The starting design was an antibody Fv modelled against a mostly helical stretch of a putative tick transposon protein, with VH supplying most of the interface.

Target: MTMFNEITKHYKLQRRVYSPPHHKLNRAQSVQWRQLQTKSYRNLALLHAMYPEIYATAQCKDCKARASLEHILWECQVLNHSNENAASTDSLRARWLAVLLSSVLDDQLWAIQRAEEAARRQDLLADT

Starting design: VH: EVQLVESGGGLVQPGGSLRLSCAASGFDLSDTYIHWVRQAPGKGLEWVASINSYYGYISYADSVKGRFTISADTSKNTAYLQMNSLRAEDTAVYYCARRQPIPIDYWGQGTLVTVSS VL: DIQMTQSPSSLSASVGDRVTITCRASQSIDDNLAWYQQKPGKAPKLLIYSADDLESGVPSRFSGSRSGTDFTLTISSLQPEDFATYYCQQNYSEPLTFGQGTKVEIK

This is the structural model for those sequences.
Amino acid sequence: MTMFNEITKHYKLQRRVYSPPHHKLNRAQSVQWRQLQTKSYRNLALLHAMYPEIYATAQCKDCKARASLEHILWECQVLNHSNENAASTDSLRARWLAVLLSSVLDDQLWAIQRAEEAARRQDLLADT
Amino acid sequence: EVQLVESGGGLVQPGGSLRLSCAASGFDLSDTYIHWVRQAPGKGLEWVASINSYYGYISYADSVKGRFTISADTSKNTAYLQMNSLRAEDTAVYYCARRQPIPIDYWGQGTLVTVSS
Amino acid sequence: DIQMTQSPSSLSASVGDRVTITCRASQSIDDNLAWYQQKPGKAPKLLIYSADDLESGVPSRFSGSRSGTDFTLTISSLQPEDFATYYCQQNYSEPLTFGQGTKVEIK
């Protein structure tokens, strides 16, 4: 047992190996879960860096800041305001970090759905 | 404001059927899991079923598998619990509840189902 | 299935007392434990999530802690409105399971 349970909890959230995909996720969802944990889920900052001829800008389509994964998931007030109650950016960030450490199916599905919605608003995924 | 309102409870004979409704407001049903949790008179809480209506994931407690069906109509923002082949031990207050990461954070007021002759 | 063993099943205490309720999980659930308060005739109300995070609007006299698979809800100074039944609940894996409840009675 750690000497500082509260300190260790926060420290573990920052450095912990993330949970594997839940066994009820299908193969595509399992890939998406790992992409979220490794920050390789599709976003314009990544795609512009990798394929600038196809993705001409790294700018968020709604607010023009750099569209990193963190930006489209919880930093962009335009993208994320309509999807959650009036939670602060810090509150939404904390929820995402906790979810990415979760082994619970409900949490993993929430993350995958929110990422798909964010990517769709950036025209990186077709409408469902 | 988040609200969940259950309806459809009542008195039914053993072997009968009831359909419970859970009308959600203040959030989109497709953004969350909906759970049914029941409480027999004077007893504790028992999880019954869950649905993620966006991806179609559904789970049941062993005690209700094959008899109960959970569903959702996202156009009406309403979840349902179809209860067939009811038994006396199914007598309980049935709550619908929302789960957002991380906890179940909102509960309806419950609807009473009484199964007796 | 993860069993949640809650103790005591009931207790009586005076206003102002420190009350401690414990819940043990049959396997590791990390911090995936919530505490609920239920008053007679009412739906359960979330108090604590993730073992030690206080839900918004819940008085600060409520706190939670974890040691391994043992979880504790503490009421630092019991108030008359805290007469209720308390449940722990694991949300680590399906089927979601609750402790059997602790009824807190005011002397």

Numbering runs sequentially along each chain, and residues without a VH or VL label belong to the target. CDR-H1 and CDR-H2 lay along the helix carrying L109, Q113 and E116, while CDR-H3 reached R95, V99, D106 and D107. VL added contacts with K9, K24 and S103. All structures and binding outcomes here were computed, not measured.

The first variant combined VH Q100G, VL N91D and VL Y92E, and predicted binding worsened sharply. VH Q100 had grazed R95, W110 and R114, VL N91 had brushed V104, and VL Y92 had rested against S103. The variant could not be placed reliably on the target. A more flexible CDR-H3, added negative charge or the missing ring could each have contributed.

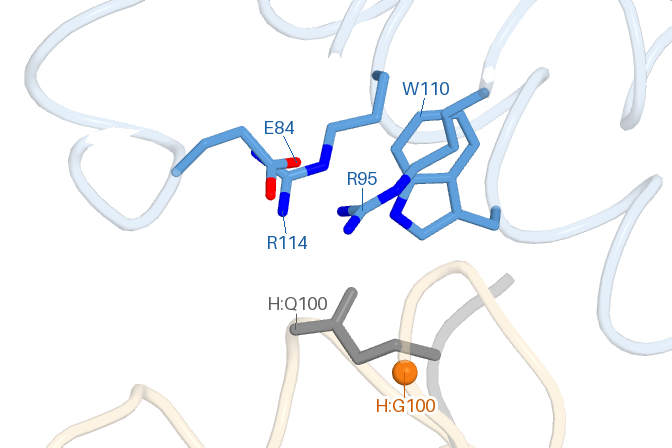
VH Q100G, overlaid on the earlier pose near E84, R95, W110 and R114, with the old side chain gray, the new one orange and target residues blue. Here and below, any dashes link polar atoms that lie close in one sampled model; the discussion ignores those that don't recur across predictions.

The VL E94R variant's predicted affinity sank far below the running best. The glutamate had formed a salt bridge with K24, although it also sat near the like-charged D106. With arginine, no dependable pose emerged. Facing K24 with a positive charge may have cost more than any attraction to D106 returned.

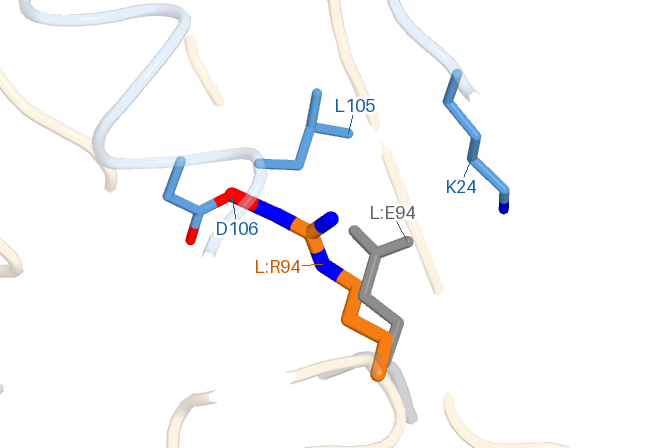
VL E94R with K24, L105 and D106.

With VH Y57H, the binder was predicted to bind much less readily. The tyrosine had lain against K24, Q29, L105 and L109, hydrogen bonding to Q29 and the K24 backbone. The histidine variant had no well-defined position, perhaps because its smaller, more polar ring could not cover the same surface.

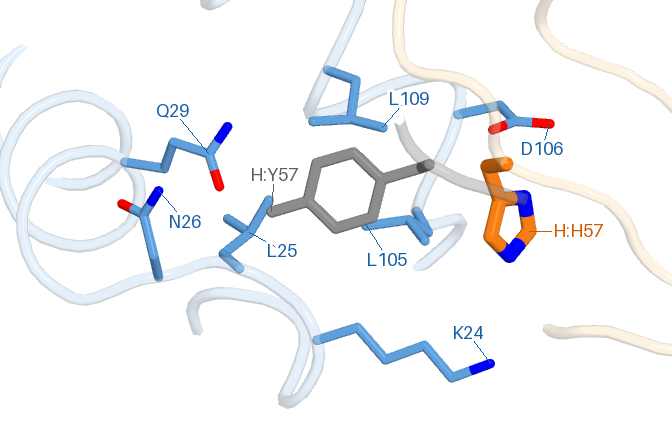
VH Y57H with K24, Q29, L105 and L109.

The outcome of VH Y55F was a predicted gain in binding, and it became the running best. The tyrosine had contacted L109, Q113 and E116, with hydrogen bonds to E116 and the Q113 backbone. Phenylalanine gave up those bonds but kept the packing and added I112, while VH Y54 picked up a hydrogen bond to E116. A purely nonpolar ring seemed to suit the patch formed by L109 and I112, with a neighbour supplying the polar partner.

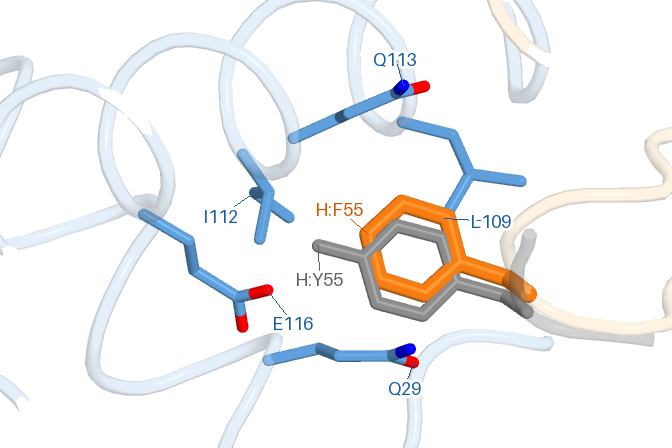
VH Y55F with L109, I112, Q113 and E116.

Following VH N52T, computed affinity fell steeply against the running best. The asparagine had made only slight contact with L109, yet the threonine variant found no convincing pose. So small a contact did not explain the loss; a branched side chain may have disturbed the shape of CDR-H2.

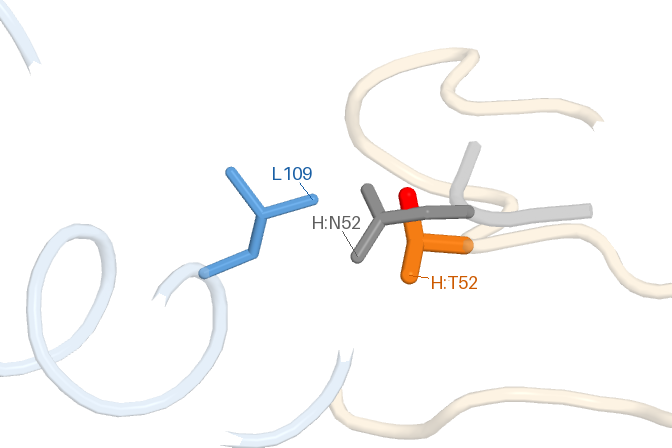
VH N52T near L109, overlaid on the earlier pose.

VL N91E came next, and modelled binding worsened greatly. The asparagine had only skimmed V104, and with glutamate the placement of the Fv became uncertain. The contacts offered little explanation, though a negative charge may have been unwelcome near the acidic D106 and D107. That would also fit the earlier variant containing VL N91D.

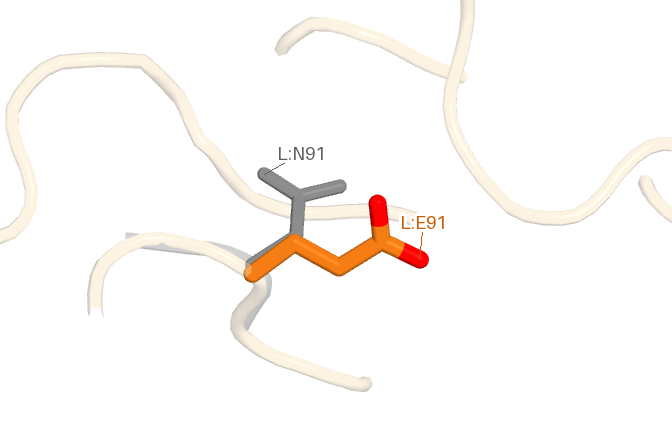
VL N91E overlaid on the earlier pose, with no target residue close enough to draw.

The variant combining VH T32F, VH I102L and VL N91E had a predicted affinity far below the running best. VH T32 had made no lasting contact, VH I102 had sat against A98 and V99, and VL N91 had lain at the edge of V104. Again there was no trustworthy pose. Since VL N91E had done as much alone, this said little about the VH substitutions.

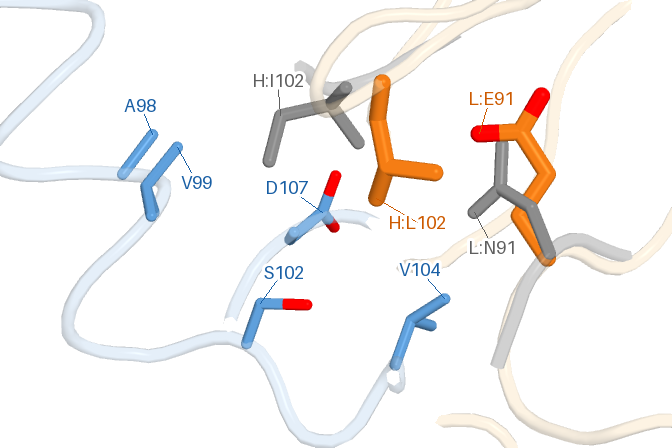
VH I102L and VL N91E, overlaid on the earlier pose near A98, V99, V104 and D107.

Carrying VH Y57W and VL D31Y, the binder was expected to bind far less readily. The pair replaced the tyrosine that bonded to K24 and Q29, along with an aspartate that formed a salt bridge with R16 in the running best. No clear binding mode remained. Tryptophan may have fitted the tyrosine's site poorly, or the lost charge pair may have mattered; the two could not be separated.

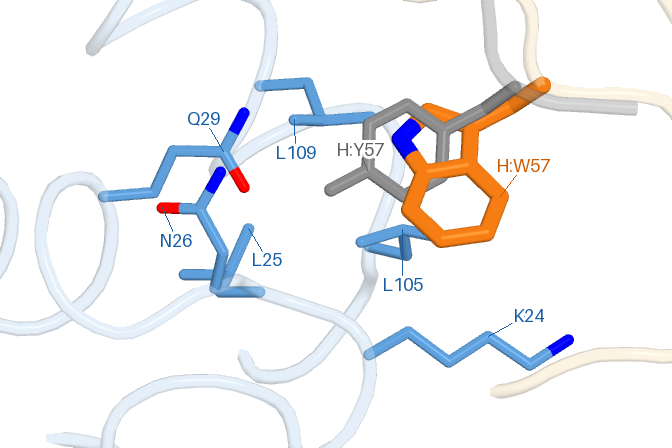
VH Y57W with K24, Q29, L105 and L109.

The outcome of VH T32F with VH Y33F was stronger predicted binding, and both were carried forward. VH F32 lay against N83, where threonine had lacked a steady partner, and VH F33 kept the tyrosine's packing with D106 and L109. New hydrogen bonds linked VH D31 and the VH D28 backbone to N83, and VH Q100 to the E84 backbone. VH Y57 lost its bonds to Q29 and the K24 backbone. The new hold on N83 and E84 plausibly outweighed that loss, although neither substitution was tested alone.

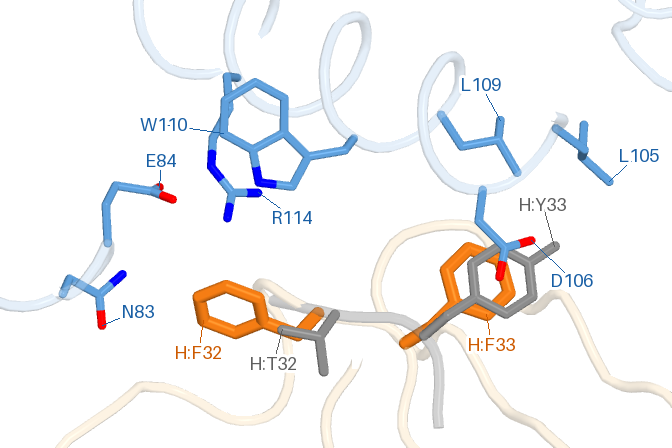
VH T32F and VH Y33F with N83, E84, D106 and L109.

When VH Y57H was tried on this new running best, computed affinity decreased sharply. The tyrosine had been resting on L105, whereas histidine met L109 and the pose shifted. Hydrogen bonds from VH D28 and VH D31 to N83 disappeared, as did one from VH R98 to N85. Even without its earlier hydrogen bonds, the tyrosine ring apparently helped position the whole Fv.

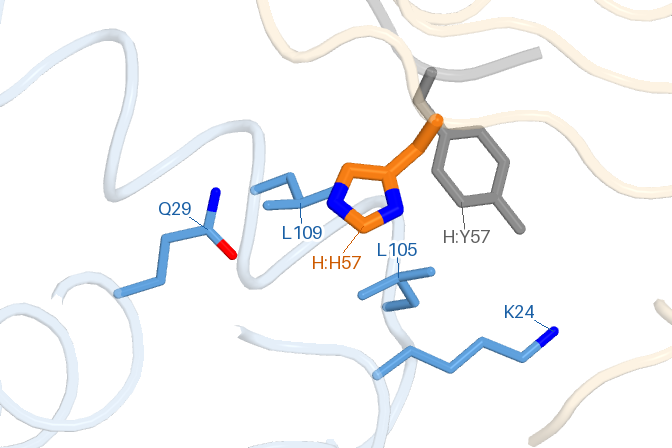
VH Y57H with K24, Q29, L105 and L109.

Next was VH R99Y, for which predicted binding became much worse. The arginine had lain against D106 and formed salt bridges with both D106 and D107. Tyrosine left the complex without a reliable pose, presumably because a neutral ring could not balance this acidic pair.

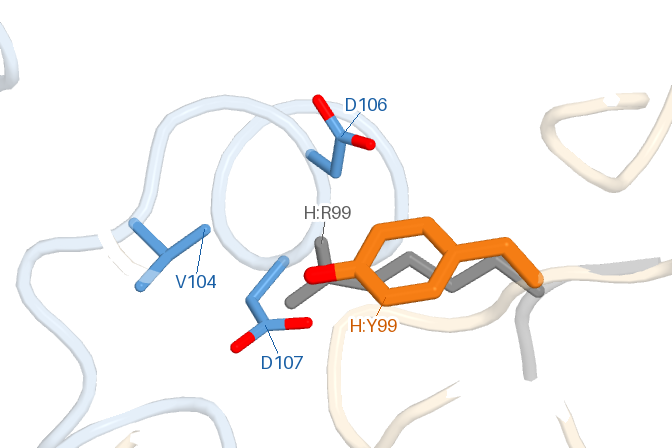
VH R99Y, overlaid on the earlier pose near V104, D106 and D107.

The variant with VH L29V, VH D31S and VH I102L rose above the running best in predicted affinity and replaced it. Neither leucine nor valine at VH 29 made steady contact with the target. VH S31 kept the hydrogen bond to N83 and the backbone bond to R114, and lost the bond to Q113, but it also removed a negative charge from beside E117. VH L102 stayed against V99 and let go of A98, while VH P101 gained contact with D107. Relief of repulsion from E117 was a plausible cause, but no substitution was isolated.

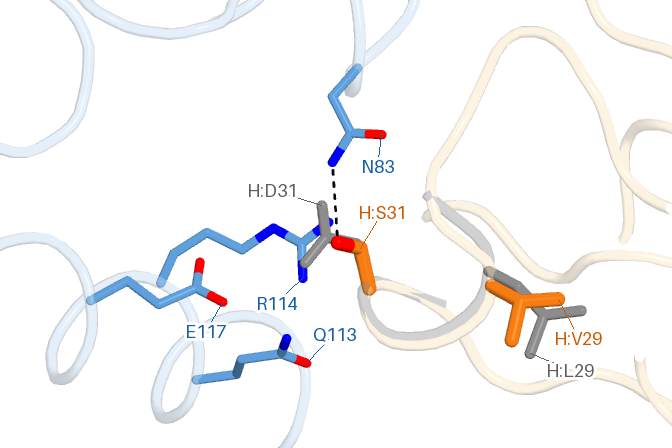
VH D31S and VH L29V with N83, Q113, R114 and E117.

With VL D53T, the binder was predicted to bind about as before, and the running best was unchanged. The aspartate had paired with K9 in the starting design but by now had no consistent partner. Threonine found none either, which probably explained the indifference.

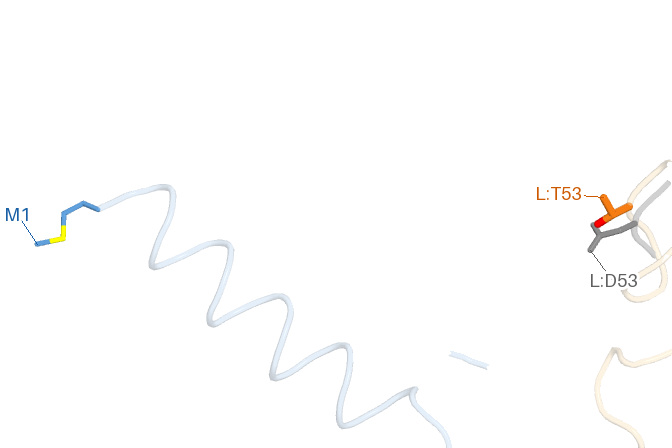
VL D53T with M1.

The outcome of VH R99N was a large loss of predicted binding. Replacing the arginine removed its salt bridges to D106 and D107, and the asparagine variant could not be positioned with any certainty. Both an aromatic and a small polar replacement had now fared badly, suggesting that this site needed arginine's charge, probably along with its reach.

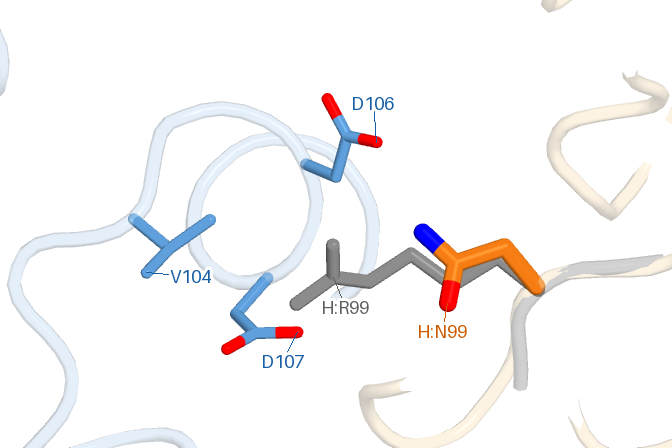
VH R99N, overlaid on the earlier pose near V104, D106 and D107.

Following VL D53N, computed affinity stayed about level with the running best, and the substitution was not kept. Neither aspartate nor asparagine engaged the target steadily. As with threonine, removing the charge here seemed to matter little.

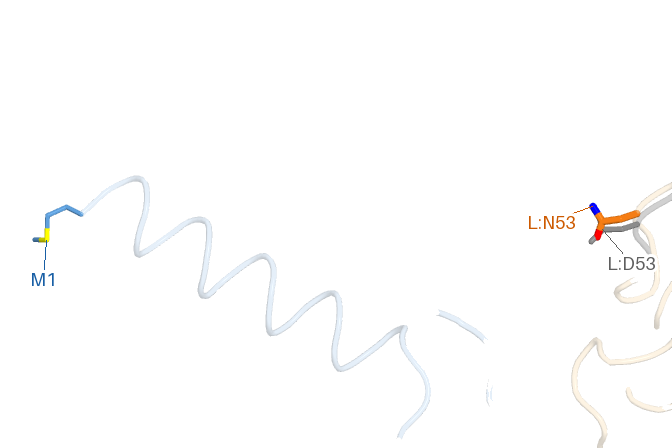
VL D53N with M1.

The best design overall carried VH L29V, D31S, T32F, Y33F, Y55F and I102L, with VL unchanged. It was predicted to bind far better than the starting design, through a confidently modelled interface.

Final design: VH: EVQLVESGGGLVQPGGSLRLSCAASGFDVSSFFIHWVRQAPGKGLEWVASINSYFGYISYADSVKGRFTISADTSKNTAYLQMNSLRAEDTAVYYCARRQPLPIDYWGQGTLVTVSS VL: DIQMTQSPSSLSASVGDRVTITCRASQSIDDNLAWYQQKPGKAPKLLIYSADDLESGVPSRFSGSRSGTDFTLTISSLQPEDFATYYCQQNYSEPLTFGQGTKVEIK

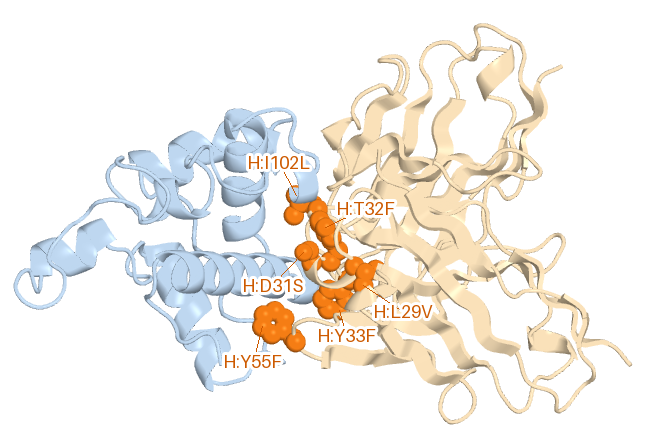
The final complex, with the target pale blue, the binder pale orange and side chains that differ from the start as orange spheres.

The predictions favored a binder with arginine at VH 99 facing D106 and D107, and aromatic rings along the neighbouring helical surface. These were phenylalanine at VH 55 against L109 and I112, tyrosine at VH 57 against L105, and tyrosine at VH 54 bonding to E116 and R120. They also favored, as sets, phenylalanines at VH 32 and 33 against N83 and L109 respectively, and a small neutral serine at VH 31 near E117, accompanied by valine at VH 29 and leucine at VH 102 against V99.

The predictions argued against neutral replacements at VH 99, histidine at VH 57, threonine at VH 52 and an acidic side chain at VL 91. Arginine at VL 94 was also disfavored, although the glutamate there no longer paired with K24 in the final model. VL 53, without a steady target contact, tolerated either neutral polar residue tried.